Nanobody designs against a bacterial PDZ domain

A methionine, the first residue of the target chain, lies at the edge of a site made of a helix, neighboring strands and the chain's two ends. The target is a PDZ domain-containing protein from an Acidobacteriota bacterium, and the sequence may be just one domain of it.

Target: MLGVAGENWSESGMAGVKILEVAENSSAASAGLHMGNVITEMDVAPIHTTDDLAAVLTQRGPGSRVNVTYLFRTNLGWMAKQTSLILARGD

Starting nanobody: EVQLVESGGGLVQAGGSLRLSCVASGITISGSLLAWYRQPPGNERDWVATIFRGLTNYADSVKGRFTVSRDNAKNTLYLQMNSLEPEDTATYYCWDDWRFIWGQGTLVTVSS

In silico complex, binder last:
């Protein structure tokens, strides 16, 4: 499990999954993902919708290492960052 | 309120089969990312299977023996467990990944 709840997001030609909640003690929390970040890619798969994210999470499964690309908001606009995490097997 | 309720656990001999059910209320499962987890006695909860729409995935330890499915009309998630082994003994939980909700669990005991 990744441990995020999100919604479809689009802005200025960009699309992704905006994080609304991060589960405590999750892989996402440990990787530094927060509410308001926008997931746009997981490994080499573009993430445009929540369905895209759910499909990748289903295909990769717990125990897999994934690279997540996400946007975070700054005074200068959206900035991109990549982090690596292992999908939790439980909790 | 959103609830997940597992049933169908029990005592079974090795080589046997069981079908677990997880009835959801307060949500429609057809669009949900759902999973089965299990917690062996004295151990951490561990992933078993995931289902999202027509996609499924399984832990290596259960591939070919377990099948996850759903019945949207009954708002129910299933786990068909075949060729059970003593190592499959655990409390089995269903999980909603989007809402961070666990069921209460159902105990499966596989005797040799």
């Amino acid at each position: 499990m990744l441990g995020v709840a999100g919604e479809n997001w689009s802005e200025s030609g960009m699309a992704g999954v905006k994080i609304l909640e991060v589960a405590e003690n999750s892989s996402a929390a440990s990787a530094g993902l927060h509410m308001g970040n926008v997931i746009t890619e997981m490994d080499v798969a573009p993430i445009h919708t929540t369905d895209d994210l759910a499909a990748v999470l289903t295909q990769r499964g717990p125990g897999s290492r994934v690279n997540v690309t996400y946007l975070f908001r700054t005074n200068l606009g959206w900035m991109a960052k990549q982090t690596s995490l292992i999908l939790a097997r439980g909790d | 309120e959103v609830q997940l309720v597992e049933s169908g656990g029990g005592l079974v001999q090795a080589g046997g089969s069981l079908r677990l059910s997880c009835v959801a209320s307060g949500i429609t499962i057809s669009g949900s990312l759902l999973a089965w987890y299990r917690q062996p006695p004295g151990n951490e909860r561990d992933w078993v299977a995931t289902i999202f729409r027509g996609l499924t995935n399984y832990a290596d330890s259960v591939k070919g023996r377990f099948t996850v499915s759903r019945d949207n009309a009954k708002n129910t998630l299933y786990l068909q467990m075949n060729s059970l082994e003593p190592e499959d003994t655990a409390t089995y939980y269903c999980w909603d990944d989007w809402r961070f909700i666990w069921g209460q669990g159902t105990l499966v005991t596989v005797s040799s």

All structures and outcomes here come from comparing computed models, and none is measured. Numbering is sequential along each chain, with no antibody scheme applied. Each design makes one swap in the parent, meaning the best design so far.

At the start, the binder's CDR loops cover the target helix around Ala54 and the adjacent strands, while its framework meets target Met1 and the tail around Arg89.

Design 1. Predicted affinity after Ser30 to Asp, in the binder's CDR1, stands above the parent's. Neither side chain keeps a steady contact with the target, so the contacts do not explain the gain. Asp30 is carried forward.

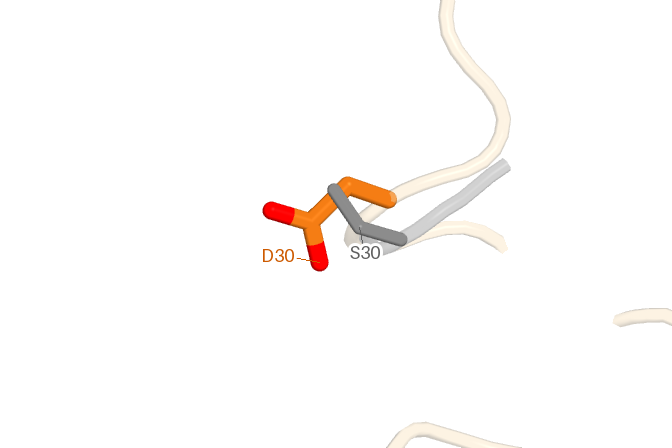
Ser30 to Asp, with the old side chain gray and the new one orange; target residues are blue in close-ups, but none is near enough to appear here. Only one of the repeated predictions is pictured each time, with dashes for its possible hydrogen bonds; the discussion ignores those that don't recur across predictions.

Design 2. Leu33 to Tyr, in CDR1, brings a large predicted loss in complex formation. Tyrosine rests against target Ala54 and Leu57 as leucine does, but the salt bridge from binder Asp46 to target Arg89 disappears. This patch of helix is nonpolar and may accommodate a hydroxyl poorly. Leu33 stays.

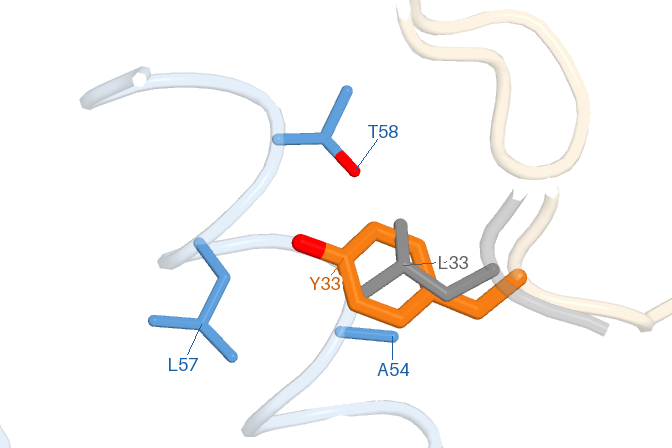
Leu33 to Tyr beside target Ala54, Leu57 and Thr58.

Design 3. The Phe100 to Asn variant, changed in CDR3, is expected to bind far worse. The parent's ring lies across target Gly3, Val4, Ala5, Glu21 and Ala23, and with asparagine the model finds no reliable placement for the binder. A small polar amide probably cannot replace that broad nonpolar cover.

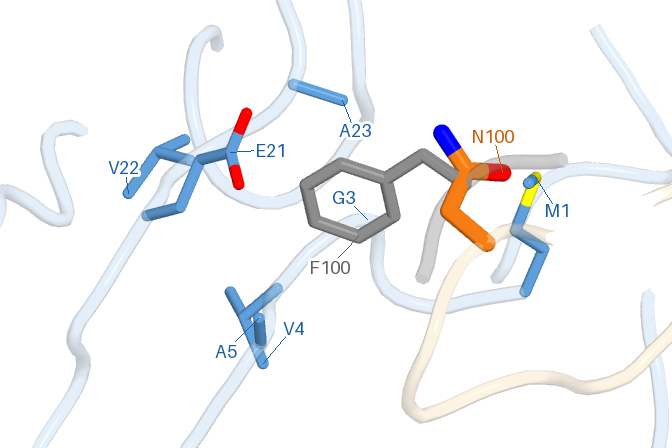
Phe100 to Asn near target Met1, Gly3 to Ala5, and Glu21 to Ala23.

Design 4. For Phe100 to Tyr, the computed call on binding is strongly unfavorable. The ring is retained, yet the binding arrangement becomes uncertain. The patch around target Val4 and Ala5 may offer neither room nor a partner for the added hydroxyl.

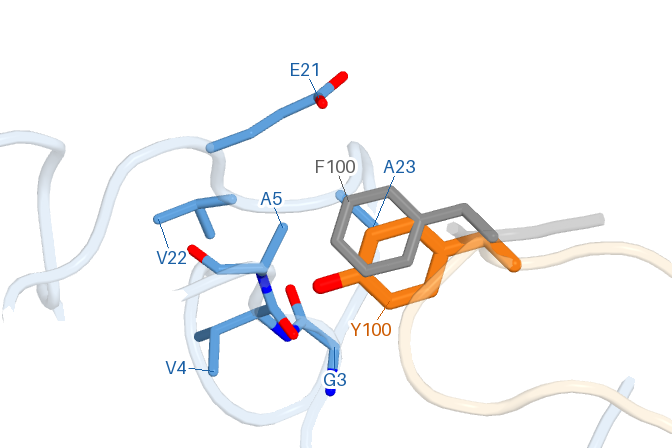
Phe100 to Tyr beside target Gly3 to Ala5 and Glu21 to Ala23.

Design 5. Modelled affinity after Asn57 to Asp, in CDR2, stands far below the parent's. Asparagine touches target Thr58 and hydrogen-bonds to the backbone of Thr58 and Gln59. The variant docks differently, with aspartate against target His34 and Met35 and bonded to the Met35 backbone. Aspartate lacks the amide's hydrogen-bond donor, which the end of the helix likely needs for its carbonyls.

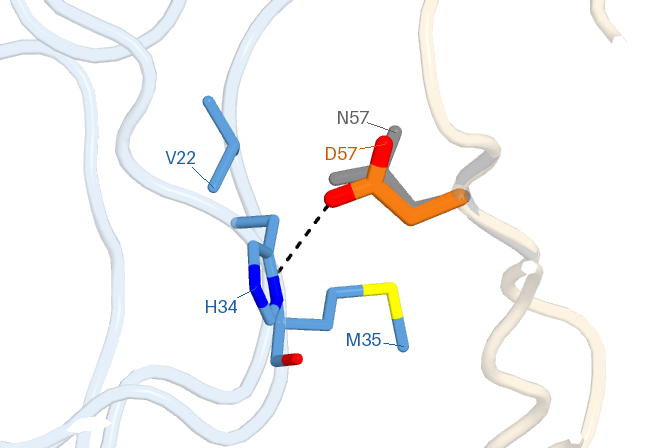
Asn57 to Asp near target Val22, His34 and Met35, with the parent superimposed on the variant's pose.

Design 6. Arg53 to Asn, also in CDR2, means a predicted loss for the complex. Arginine forms a salt bridge with target Asp51, whereas the shorter, neutral asparagine holds no lasting contact. The missing charge pair is the likely cost, and Arg53 stays.

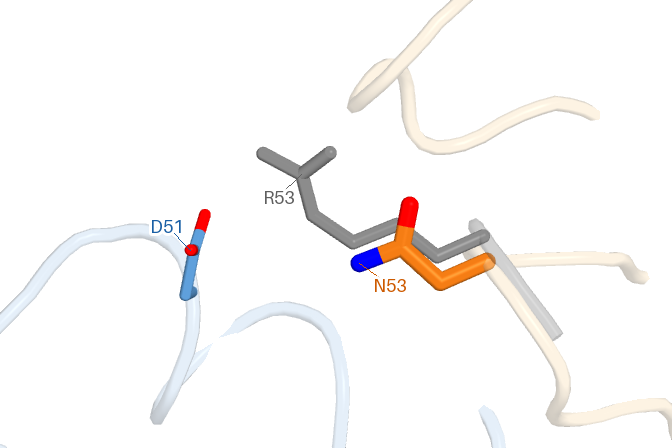
Arg53 to Asn beside target Asp51.

Design 7. The Leu33 to Phe variant is predicted to bind better. Its partners remain target Ala54 and Leu57, and the larger ring plausibly covers them more fully. Since tyrosine fares so poorly in design 2, the hydroxyl looks like the problem there, more than ring size. Phe33 joins Asp30 in the parent.

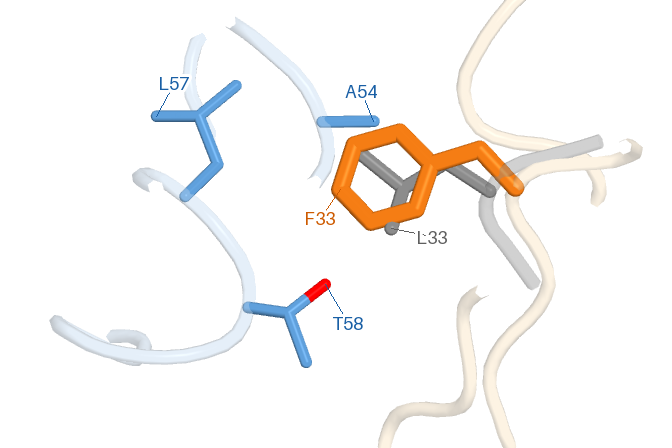
Leu33 to Phe beside target Ala54, Leu57 and Thr58.

Design 8. Phe52 to Arg, in CDR2, is judged highly unfavorable for modelled binding. Phenylalanine sits on target Asp51, Ala54 and Ala55. The variant adopts another orientation, in which arginine meets target Met1 and Ala23 and hydrogen-bonds to the Glu24 backbone. Despite the nearby Asp51, the alanine face of the helix seems to suit a flat ring better than a flexible, charged chain.

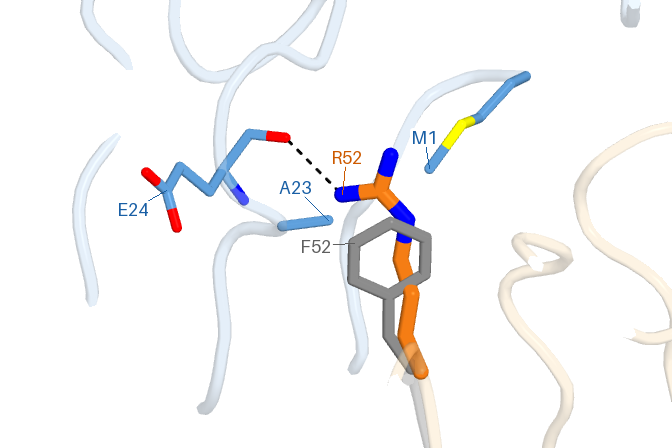
Phe52 to Arg near target Met1, Ala23 and Glu24, with the parent superimposed on the variant's pose.

Design 9. After Phe33 to Lys, expected affinity falls well below the parent's. The ring's contact with target Ala54 and Leu57 gives way to a complex the model cannot place with confidence. Burying a charge against these nonpolar side chains is probably costly.

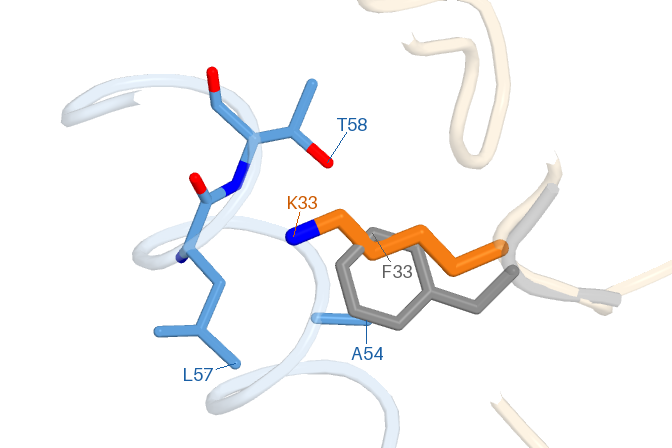
Phe33 to Lys near target Ala54, Leu57 and Thr58, with the variant superimposed on the parent's pose.

Design 10. The computed consequence of Phe100 to Ile is a steep loss in complex formation. Isoleucine is nonpolar, but no dependable pose emerges. Greasiness alone is apparently insufficient, and a side chain branched next to the backbone may fail to span target Gly3 to Ala5 and Ala23 as the ring does.

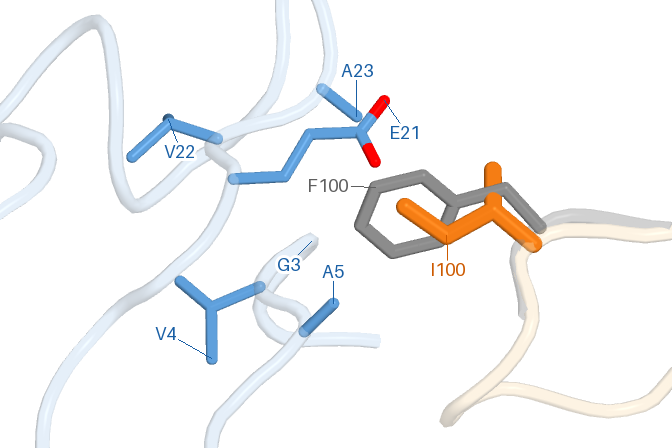
Phe100 to Ile beside target Gly3 to Ala5 and Glu21 to Ala23.

Design 11. With Trp98 to Asn, in CDR3, the binder is predicted to hold the target much more weakly. The indole nestles against target Thr50, Leu53 and Ala54, in the early part of the helix. Asparagine leaves the docking unresolved, presumably because it removes most of that nonpolar bulk.

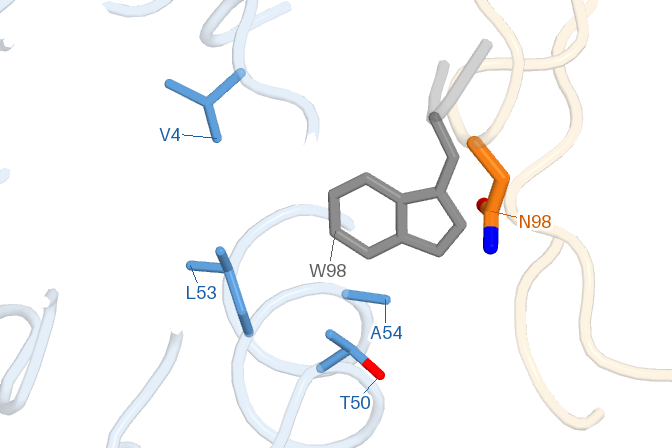
Trp98 to Asn near target Val4, Thr50, Leu53 and Ala54, with the variant superimposed on the parent's pose.

Design 12. The predicted verdict on Phe100 to Val is strongly unfavorable. The ring's spread over the target strands is again replaced by an uncertain pose. Valine branches like isoleucine and is shorter still, which fits a need for reach and suitable shape.

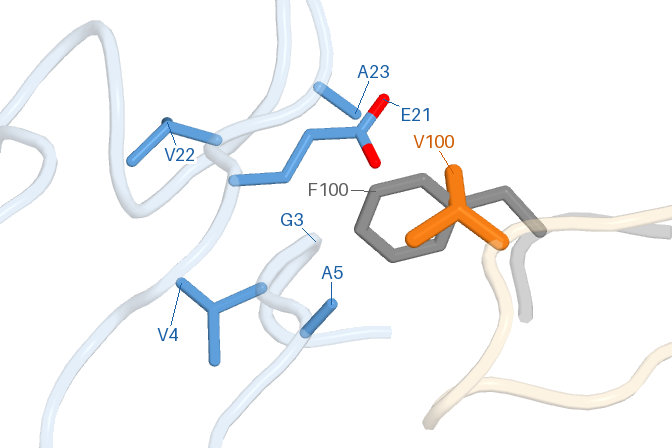
Phe100 to Val beside target Gly3 to Ala5 and Glu21 to Ala23.

Design 13. Computed affinity after Leu55 to Ser, in CDR2, sits far beneath the parent's. Leucine leans on target Ala55 and Gln59, toward the end of the helix, while the serine variant has no well-defined placement. Serine is probably too small and polar to cover this spot.

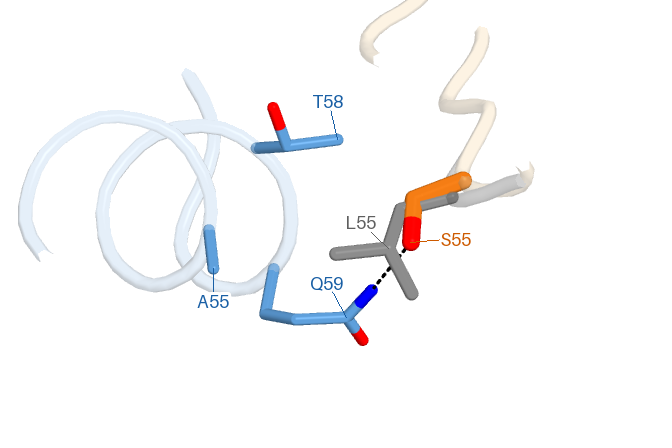
Leu55 to Ser beside target Ala55, Thr58 and Gln59.

Design 14. Phe100 to Tyr, now in the parent carrying Phe33, yields a large predicted loss. As in design 4, the contacts around target Val4 and Ala23 give way to an unreliable pose. The better residue at binder position 33 does not offset the apparent cost of the hydroxyl.

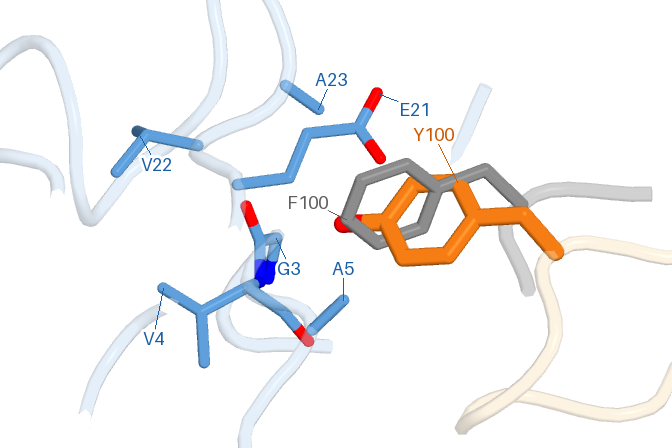
Phe100 to Tyr in the Phe33 parent, beside target Gly3 to Ala5 and Glu21 to Ala23.

Design 15. The Thr56 to Asn variant, changed in CDR2, is modelled as binding far worse. Threonine only grazes target Thr58, and asparagine has no steady partner. Yet the binder shifts, losing the salt bridge from its Arg45 to target Asp91 and the contact of its Asn57 with target Thr58. Thr56 may act indirectly, by holding its neighbors in position.

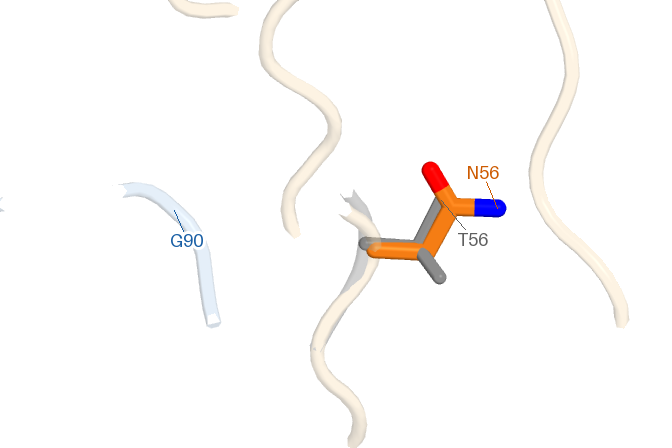
Thr56 to Asn near target Gly90, with the parent superimposed on the variant's pose.

Design 16. For Leu55 to Tyr, the modelled effect on binding is very unfavorable. Tyrosine keeps leucine's contacts with target Ala55 and Gln59 and adds Thr58, so the contacts give no clear reason. Taken with the serine result, this suggests a preference for a medium-sized nonpolar side chain.

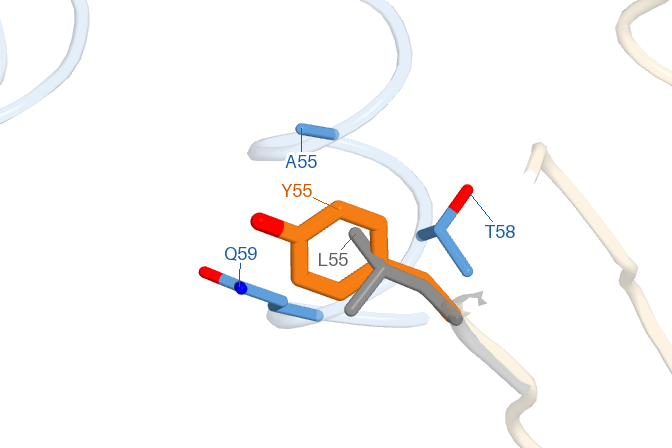
Leu55 to Tyr beside target Ala55, Thr58 and Gln59.

Design 17. Predicted affinity after Phe52 to Leu stands far below the parent's. The ring's seat on target Asp51, Ala54 and Ala55 is no longer reproduced with any certainty. Both leucine and arginine fall short, so the flat aromatic face probably matters beyond being nonpolar.

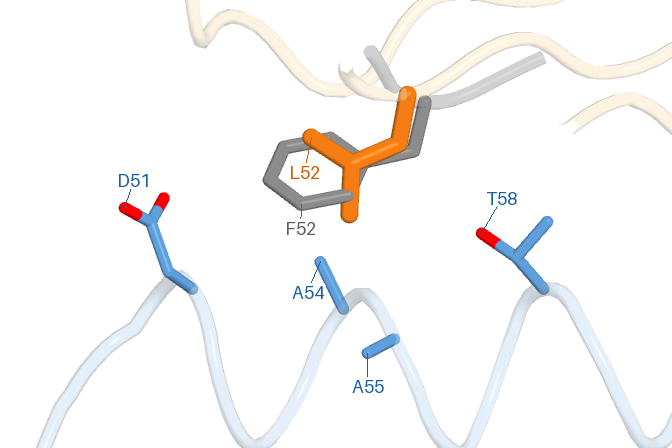
Phe52 to Leu beside target Asp51, Ala54, Ala55 and Thr58.

Design 18. Asp97 to Glu, in CDR3, gives a predicted gain in complex formation. Aspartate only brushes target Met1 and Val4, whereas glutamate settles against Met1. Binder Trp102 gains contact with target Asp91 as binder Arg45 loses its close packing there. The extra methylene probably helps reach the methionine while preserving the charge. Glu97 is carried forward.

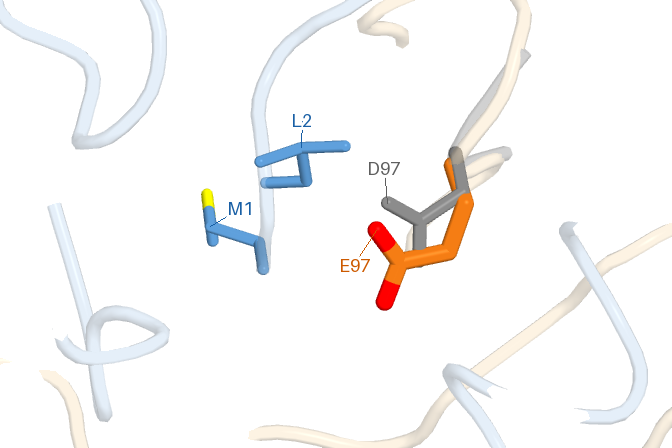
Asp97 to Glu beside target Met1 and Leu2.

Design 19. The Phe100 to Leu variant is expected to bind worse. Leucine keeps the ring's partners, target Gly3, Val4, Ala5, Glu21 and Ala23. Binder Glu97 leaves target Met1 and hydrogen-bonds to the backbone of Gly3 and Val4. Branching farther out than isoleucine or valine, leucine may mimic the ring better while still covering less surface. Phe100 stays.

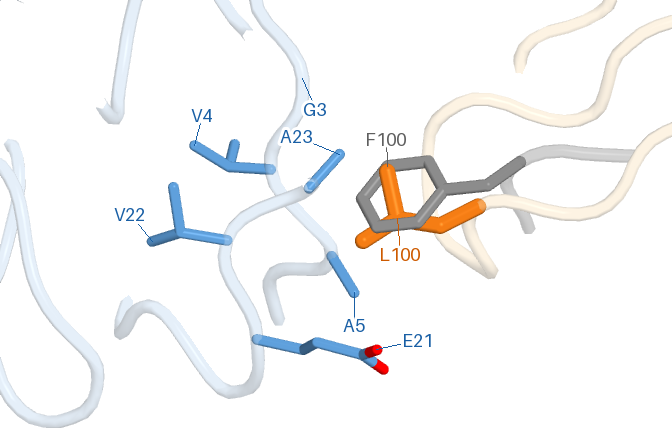
Phe100 to Leu beside target Gly3 to Ala5 and Glu21 to Ala23.

The best overall is design 18, combining Ser30 to Asp, Leu33 to Phe and Asp97 to Glu. Its interface is modelled with confidence, and its predicted binding is far better than that of the starting nanobody.

Final nanobody: EVQLVESGGGLVQAGGSLRLSCVASGITIDGSFLAWYRQPPGNERDWVATIFRGLTNYADSVKGRFTVSRDNAKNTLYLQMNSLEPEDTATYYCWDEWRFIWGQGTLVTVSS

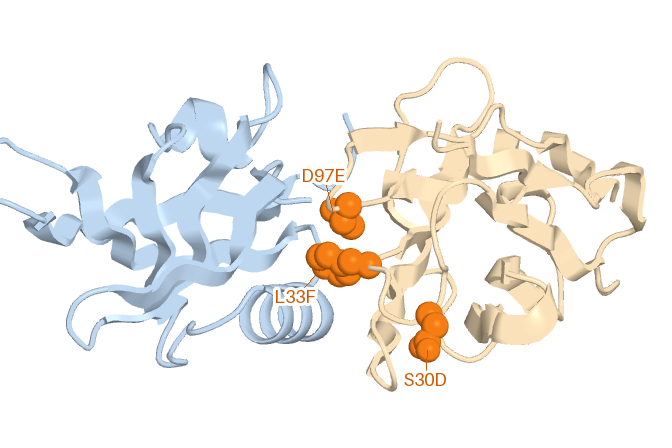
The final complex, with the target pale blue, the binder pale orange and the side chains that differ from the start as orange spheres.

For this target, the predictions favor nonpolar, mostly aromatic cover of the helix. That means binder Phe33 on target Ala54 and Leu57, Phe52 on Asp51 and Ala54, Trp98 on Thr50, Leu53 and Ala54, and the medium-sized Leu55 on Ala55 and Thr58. Over the strand patch around target Val4, Ala5 and Ala23, binder Phe100 outdoes every alternative tried.

Around this core, they favor a positive Arg53 facing target Asp51, a hydrogen-bond donor at Asn57 for the helix backbone, and Glu97 reaching target Met1. Thr56 is preferred over asparagine and Asp30 over serine, though neither has much direct contact. The model also pairs binder Arg45 with target Asp91, pairs Asp46 and Trp47 with Arg89, and sets Tyr37, Trp95 and Trp102 around Met1, but no swap tests these positions.

The predictions argue against tyrosine at binder positions 33, 55 and 100, positive charge at 33 or 52, and negative charge at 57. They also disfavor small polar residues at 55, 98 or 100, and aliphatic substitutes for the rings at 52 and 100.